Designing a minibinder for an Lrp/AsnC family transcriptional regulator

The target is an Lrp/AsnC family transcriptional regulator from a Bacillota bacterium, possibly just one domain of it.

Target sequence: MGLRAYFLLKVKSETGRDDLRNGVLELEEIPDVDYVEPVAGAFDLVVMTETPSSLEEITAKIAGLPWVDNFTTLRVVDLFDRQTPYPGEGA

Starting binder: HRFLLMLRVRVGGRLRGLPVPYEGAADDLRRLRELASRPIDVPADADDAAIERILDRLAALIPGFSDRTRAMRRRILRRKVAAQ

Structure prediction before any mutation:
């Protein structure tokens, strides 16, 4: 697989419901974003991404969104190096 | 209930993630586990017709596979094929 990362976003405190909905649609138009989940708690959105080799470009796109206050990036790691055919053979 | 099914596609021998949201019951997850257990093979040279056949299969198997979900998954699949 390429690089998979989750961006945990906090939106600016003045962001209304309509602005948040438009923000989600905007995120979904970013080519490397393959799922956006609105959440409650410490963060407002989980943005799931998959890029070929680097997170630099997707990170810059998200950082450039004026309605995003800040975000934390989680890079998905492969602890088991599963390169054999799946399932049952690579488990 | 709203769920996320993380499918895998194999494009030209390379595994890629394909998250698919759906709304249904928790017991749909047991049935859909078999769909998620094996990668979906996609030829590296897959054209739009091949992608539509994959989307048809997903629509038949996944409850509440909306037109919006289909459009979003079509775009994502096209990009993953093009990245080969």
């Amino acid at each position: 697989m390429g690089l998979r990362a989750y961006f945990l976003l906090k939106v600016k405190s003045e962001t209304g419901r309509d602005d948040l909905r438009n923000g989600v649609l905007e995120l979904e138009e970013i080519p490397d974003v393959d799922y956006v989940e609105p959440v409650a708690g410490a963060f407002d959105l989980v943005v799931m991404t998959e890029t070929p080799s680097s997170l630099e470009e997707i990170t810059a796109k998200i950082a450039g969104l004026p309605w995003v206050d800040n975000f934390t990036t989680l890079r998905v790691v492969d602890l088991f190096d599963r390169q054999t055919p799946y399932p049952g053979e690579g488990a | 209930h709203r769920f996320l099914l993380m499918l895998r596609v194999r494009v030209g021998g390379r595994l890629r993630g394909l998250p698919v949201p759906y709304e249904g019951a928790a017991d749909d997850l047991r049935r859909l586990r078999e769909l998620a257990s094996r990668p979906i093979d996609v030829p590296a040279d897959a054209d739009d017709a091949a992608i539509e056949r994959i989307l048809d299969r997903l629509a038949a198997l996944i409850p509440g596979f909306s037109d919006r979900t289909r459009a979003m998954r079509r775009r994502i699949l096209r990009r993953k094929v093009a990245a080969q």

Every structure here, and every judgment about binding, is a computed prediction and has not been measured.

1. What is the net effect on binding of proline in place of the binder's Arg8 and lysine in place of Arg14? Arg8, on the first strand, grazes target Met1, while Arg14, on the second, brushes target Met1, Gly2 and Pro52. No net effect is predicted. Neither new residue keeps a steady contact, so those glancing touches probably count for little. The starting design remains the current lead.

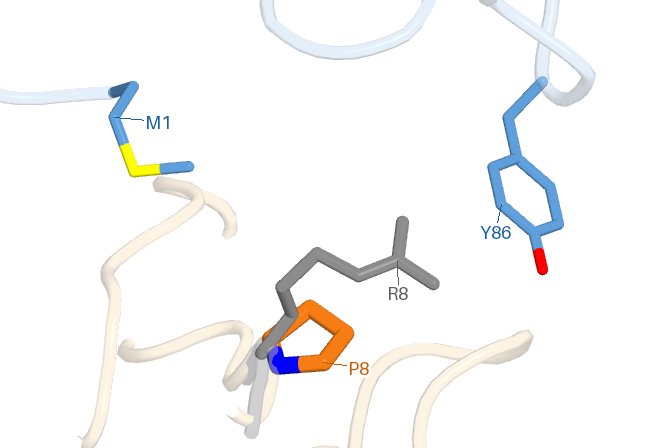
Proline in place of Arg8, with the old side chain gray, the new one orange and target Met1 and Tyr86 blue. Throughout, dashed lines are the polar contacts of just the one model drawn; the description keeps to bonds found in a majority of the models.

2. How does affinity respond to arginine in place of Pro19 and tryptophan in place of Ser37? Pro19, on the second strand, rests against target Asp34 and Tyr35, and Ser37, on the first helix, has no lasting contact. Predicted affinity decreases. The mutant cannot be placed reliably on the target. A long, charged chain may fit poorly where the compact proline sat, but the tryptophan could also be responsible.

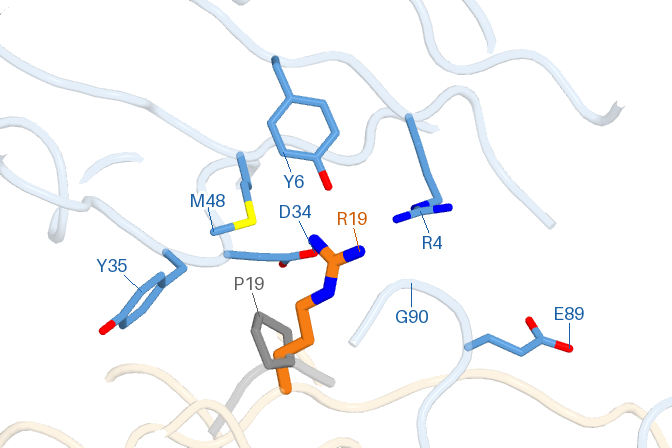
Arginine in place of Pro19, with target residues including Arg4, Asp34, Tyr35 and Met48.

3. Would we miss a better binder by dropping the mutant with glutamine in place of Met72 and valine in place of Ile76? On the binder's third helix, Met72 lies against target Glu28 and Ile76 against target Asp34. Yes, it is predicted to bind better, and it becomes the current lead. Gln72 hydrogen-bonds to Glu28, while the smaller Val76 still reaches Asp34. A polar amide plausibly suits an acidic neighbor better than methionine does, though neither edit is tested alone.

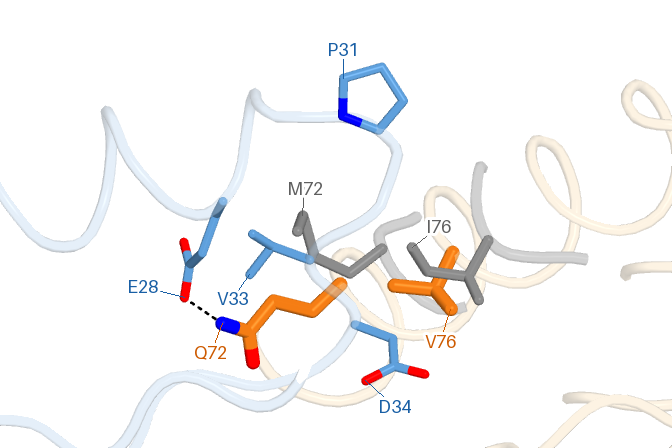
Glutamine in place of Met72 and valine in place of Ile76, with target Glu28, Pro31, Val33 and Asp34.

4. What happens to binding with threonine in place of Pro19, the ring lying against target Asp34 and Tyr35? A net loss is predicted. Thr19 keeps the Tyr35 contact and hydrogen-bonds to Asp34, in part through backbone, and the binder's Arg73 gains a salt bridge to Asp34. However, binder Val76 and Lys80 both lose that aspartate. The new bonds may come at the expense of the third helix's existing hold.

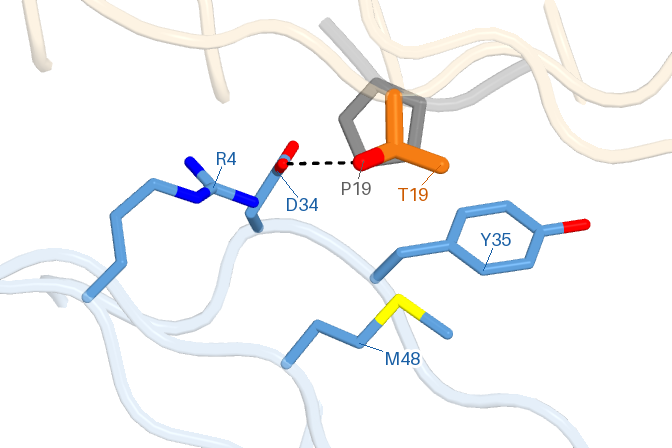
Threonine in place of Pro19, with target Arg4, Asp34, Tyr35 and Met48.

5. How should we rate tyrosine in place of Arg16 together with lysine in place of Arg73? Arg16, on the second strand, only skims target Glu50, and Arg73, on the third helix, hydrogen-bonds to the backbone of target Asp34. Affinity is predicted to fall. Tyr16 settles against Glu50 and Lys73 preserves the backbone bond, but binder Lys80 loses its salt bridge to Asp34 and Arg79 its bond to the target's Glu28 backbone. These losses may matter, though this pair cannot tell us which edit causes them.

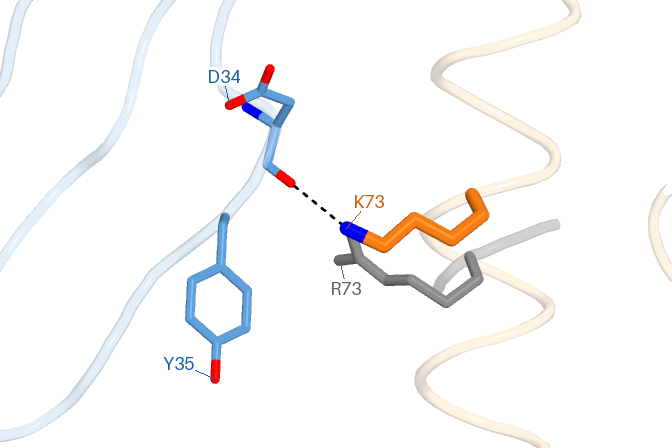
Lysine in place of Arg73, with target Asp34 and Tyr35.

6. Suppose we pass over tyrosine in place of Arg16 alone, where the arginine just brushes target Glu50. Are we missing a better binder? No, predicted binding declines. Tyr16 makes only slight contact with Glu50, and binder Lys80 loses its salt bridges to both Asp34 and Glu50. This edit is harmful enough by itself, apparently by unsettling nearby charge pairs.

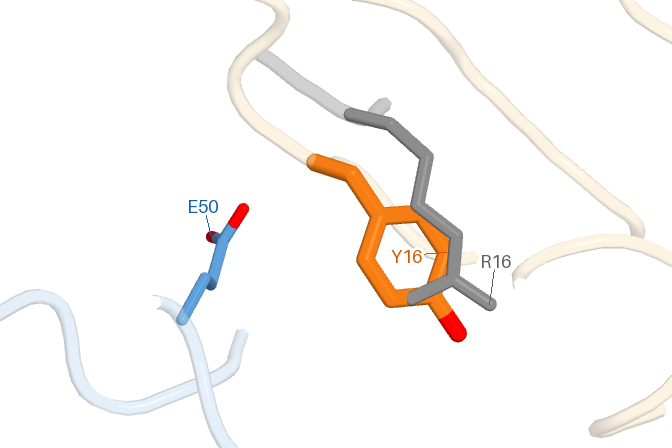
Tyrosine in place of Arg16, beside target Glu50.

7. Where does binding end up with threonine in place of Gly17 and aspartate in place of Ser66? Gly17, on the second strand, makes a backbone hydrogen bond to target Glu50, while Ser66 sits in a loop without a steady partner. No net change is predicted, so the current lead stays. Thr17 retains the bond and leans on target Arg4, and Asp66 finds no partner either. A backbone bond need not depend on the side chain, which may explain the tolerance.

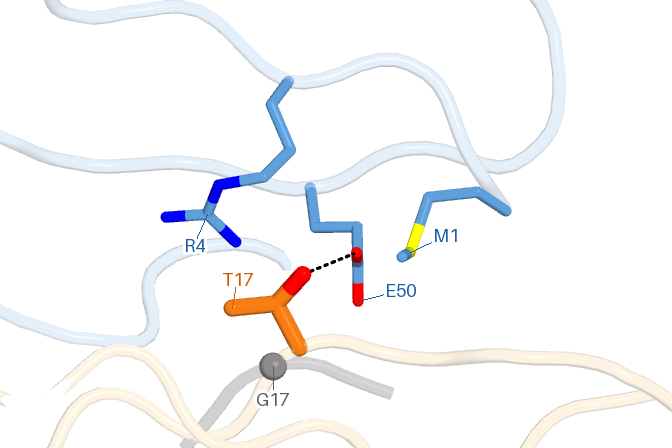
Threonine in place of Gly17, with target Met1, Arg4 and Glu50.

8. What is the effect on affinity of lysine in place of Arg73 and valine in place of Ala83? Arg73 bonds to the target's Asp34 backbone, and Ala83, at the end of the same helix, has no stable contact. Predicted affinity increases, making this mutant the current lead. Lys73 keeps the bond and Val83 reaches target Pro52. Along the helix, Gln72, Arg75 and Arg79 settle against target Glu28, Glu29 and Asp32 respectively, though Arg79 releases the Glu28 backbone. Valine against a proline ring is a plausible nonpolar gain, but the credit belongs to the pair.

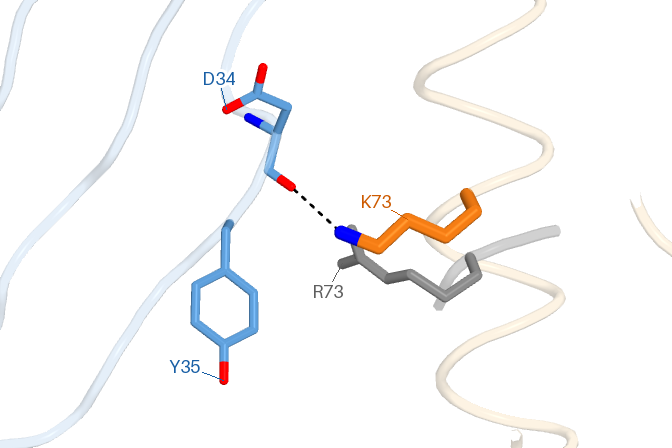
Lysine in place of Arg73, shown with target Asp34 and Tyr35.

9. Could we skip phenylalanine in place of Arg14, a strand residue with no steady target contact in the current lead, without missing a better binder? We could, since predicted binding declines sharply. No trustworthy bound arrangement emerges, and lost contacts cannot explain that. Because lysine was tolerated here in the first mutant, the position may need a positive or flexible polar side chain.

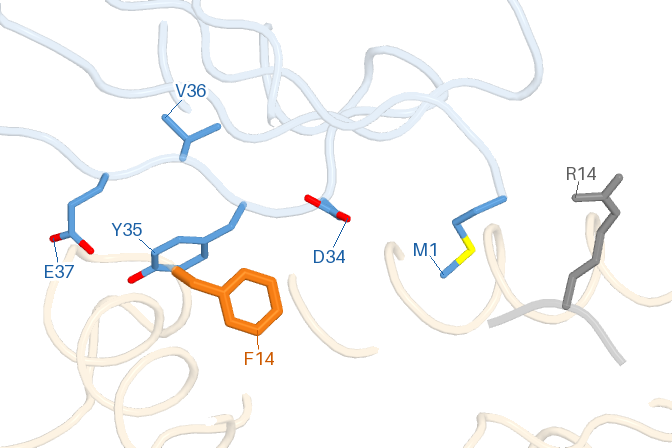
Phenylalanine in place of Arg14, overlaid on the earlier design's pose, with target Met1 and Asp34 through Glu37.

10. In the current lead, Arg16 rests against target Glu50, so what is the net effect of tyrosine in its place now? The prediction is a net loss. Tyr16 also lies against Glu50. Binder Gln72 reaches Asp34 and Lys80 gains a bond to the Glu50 backbone, but Lys80 again loses its salt bridge to Asp34. In this setting, a neutral ring seems to support the charged network less well than arginine.

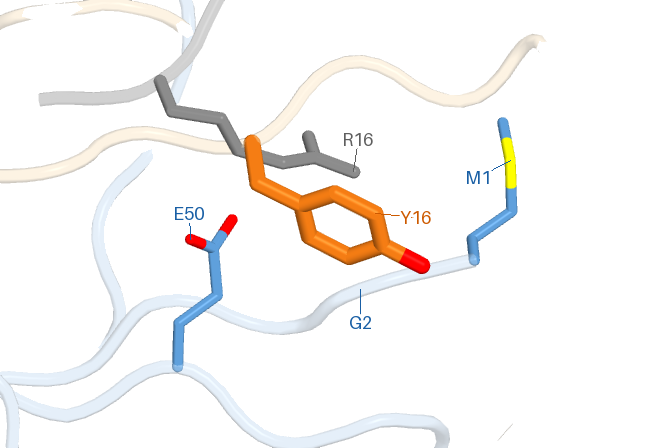
Tyrosine in place of Arg16, with target Met1, Gly2 and Glu50.

11. How does affinity fare with threonine in place of both Gly17 and Pro19? The glycine's backbone bonds to target Glu50, and the proline sits against target Asp34 and Tyr35. Modelled affinity decreases. Thr17 keeps its bond, Thr19 hydrogen-bonds to Asp34, and binder Lys73 gains a salt bridge there. Yet Val76 leaves Asp34, and binder Leu4 leaves target Met48. The earlier threonine mutants make position 19 the likelier cause.

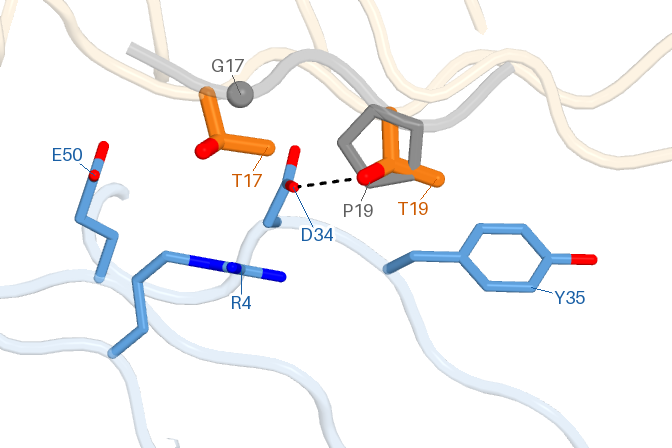
Threonines in place of Gly17 and Pro19, with target Arg4, Asp34, Tyr35 and Glu50.

12. Would discarding the mutant with tyrosine in place of Arg16 and threonine in place of Pro19 cost us a better binder? The old residues contact target Glu50 and the Asp34–Tyr35 stretch, respectively. No, it is predicted to bind about the same, although each edit alone was a loss. Both new residues keep those partners, but the binder shifts. Its Leu15 meets target Thr84, Arg79 meets Pro52 and Lys73 pairs with Asp34, while Leu4 and Val76 lose Met48 and Asp34. The shift may offset the costs, so effects cannot simply be added. The current lead stays.

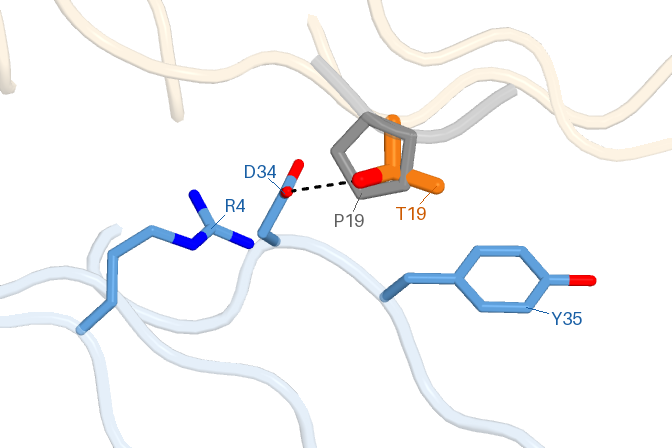
Threonine in place of Pro19, shown with target Arg4, Asp34 and Tyr35.

13. What is the balance with glutamate in place of Met6 and methionine in place of Arg16? Met6, on the first strand, grazes target Arg4 and Tyr6, while Arg16 lies against target Glu50. A net loss in binding is predicted. Glu6 forms a salt bridge with Arg4, but Met16 scarcely reaches Glu50. Binder Arg79 trades Asp32 for the backbone of target Glu29 and Ile30, and Val83 leaves Pro52. The new bridge seems not to make up for these changes, and either edit could be behind them.

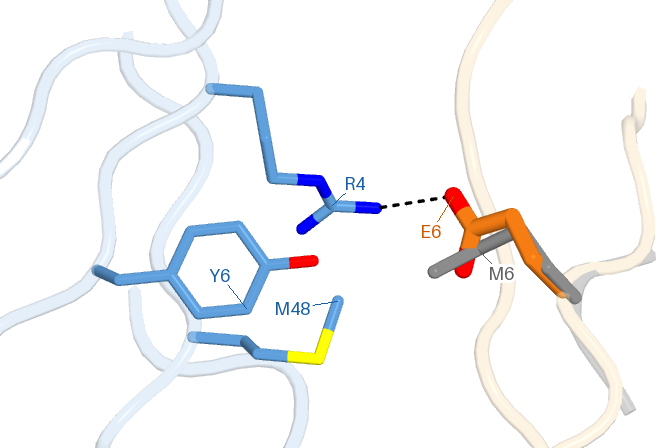
Glutamate in place of Met6, with target Arg4, Tyr6 and Met48.

14. How do leucine in place of Arg2 and glutamate in place of Arg16 affect affinity? Arg2, in the binder's opening loop, hydrogen-bonds to target Tyr35 and forms a salt bridge with Glu37, while Arg16 contacts target Glu50. Predicted affinity drops steeply. Leu2 holds nothing steadily, Glu16 puts a negative charge beside Glu50, and binder Lys80 loses its bridge to Asp34. Lost attraction and added repulsion probably both contribute, in unknown shares.

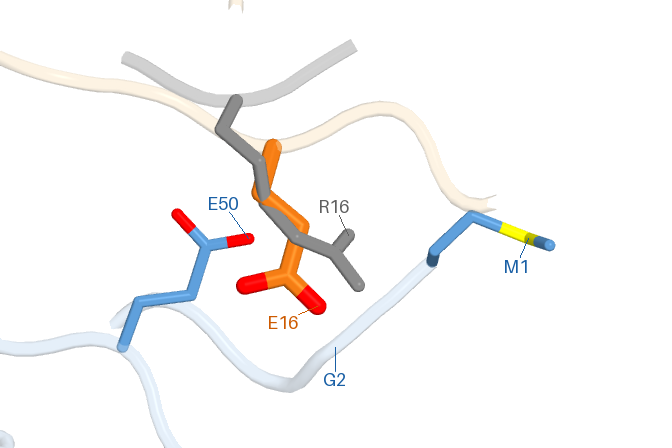
Glutamate in place of Arg16, with target Met1, Gly2 and Glu50.

15. If we leave out histidine in place of Gly17 with isoleucine in place of Pro39, do we miss a better binder? Gly17 supplies the backbone bond to target Glu50, and Pro39, in a loop, has no consistent contact. No, predicted binding is about the same, and the current lead stands. His17 loses the bond and only brushes target Arg4, Asp34 and Glu50, while Ile39 finds no partner. Binder Met6 gains Arg4 as Arg79 loses a close contact with Asp32. The Glu50 bond thus appears dispensable here.

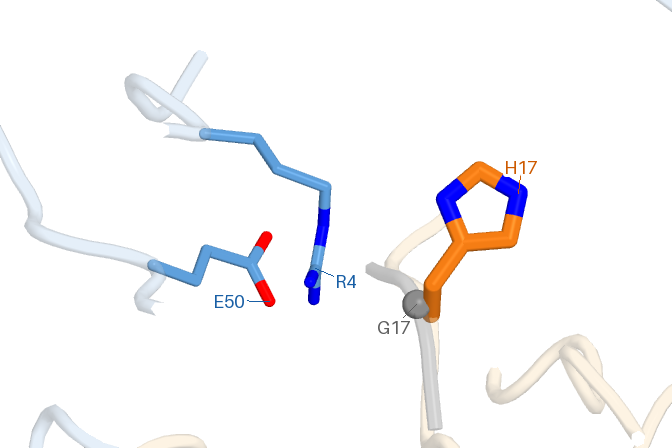
Histidine in place of Gly17, with target Arg4 and Glu50.

16. What is the net effect of isoleucine in place of Val11, a first-strand residue with no steady hold on the target? A net gain is predicted, and this mutant becomes the current lead. Ile11 has no steady contact either, though binder Met6 now rests on target Arg4. That contact also appeared in the previous mutant without a gain, so the contacts do not fully explain the result. The larger side chain may help seat the binder's own strand.

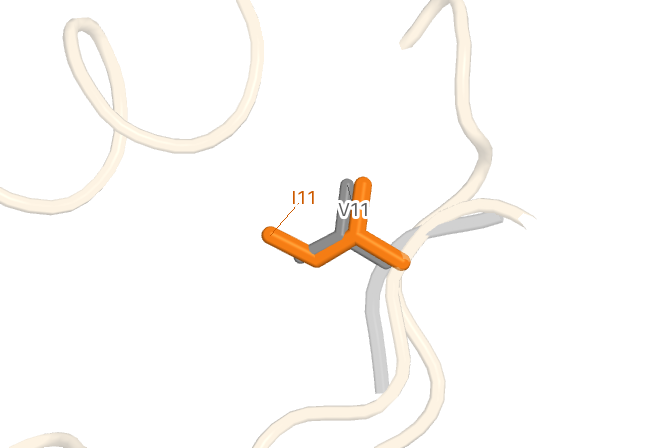
Isoleucine in place of Val11, with no target residue near enough to be drawn.

17. What becomes of affinity with leucine in place of Gly17 and tryptophan in place of Pro21? On the second strand, Gly17 bonds to target Glu50 and Pro21 lies against target Tyr35. Predicted affinity falls sharply. Leu17 exchanges the Glu50 bond for contact with target Arg4, and Trp21 touches and hydrogen-bonds to Tyr35. Despite some new contacts elsewhere, binder Leu4, Met6 and Arg16 lose Met48, Arg4 and Glu50 respectively. Added bulk may pry the strands from their seat. Since histidine was tolerated at 17, the tryptophan is a suspect, but it is never tested alone.

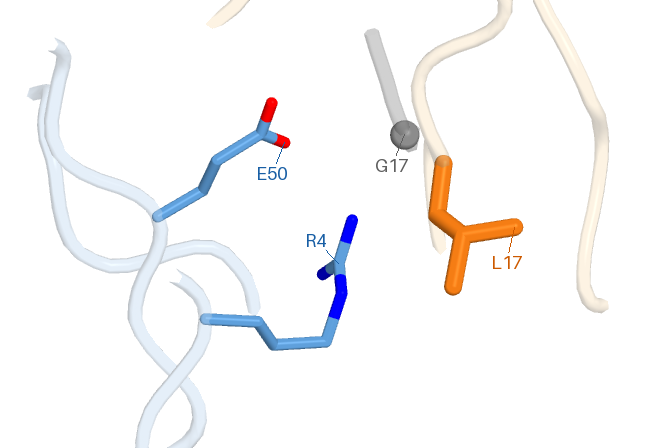
Leucine in place of Gly17, with target Arg4 and Glu50.

The best design overall is the sixteenth mutant, which carries Ile11, Gln72, Lys73, Val76 and Val83. It is predicted to bind far better than the start, with a confidently modelled interface.

Final binder: HRFLLMLRVRIGGRLRGLPVPYEGAADDLRRLRELASRPIDVPADADDAAIERILDRLAALIPGFSDRTRAQKRRVLRRKVAVQ

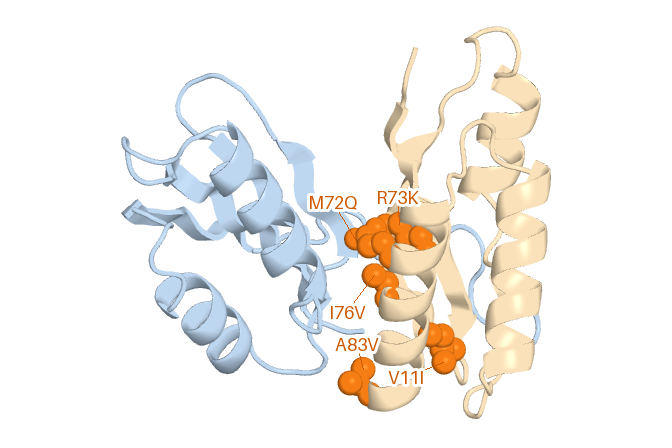
The final complex, with the target pale blue, the binder pale orange and the side chains that differ from the start as orange spheres.

What, then, does this target want? The predictions favor positive side chains facing its acidic surface: binder Arg2 at Glu37, Arg16 at Glu50, Arg68 and Arg75 around Glu28 and Glu29, Arg79 at Asp32, and Lys80 between Asp34 and Glu50, despite the like charge of target Arg4 nearby. Lysine serves at 73 to bond to the Asp34 backbone. Polar glutamine at 72 arrived in a predicted gain, though it has no steady contact in the final model.

They also favor modest nonpolar side chains: binder Leu4 against Tyr35 and Met48, Met6 against Arg4, Pro19 and Pro21 around Tyr35, Val76 against Asp34 and Val83 against Pro52, with isoleucine at 11 behind the interface. In the final model, binder Arg8 and residues 37 to 39 also meet target Tyr86, though no mutant establishes the value of that contact.

The predictions argue against an aromatic ring at 14, against replacing Arg16 or Pro19 alone, against removing Arg2 while making 16 acidic, and against bulk at 17 and 21 together. Above all, they disfavor buying a new hydrogen bond or salt bridge at the cost of the third helix's existing contacts.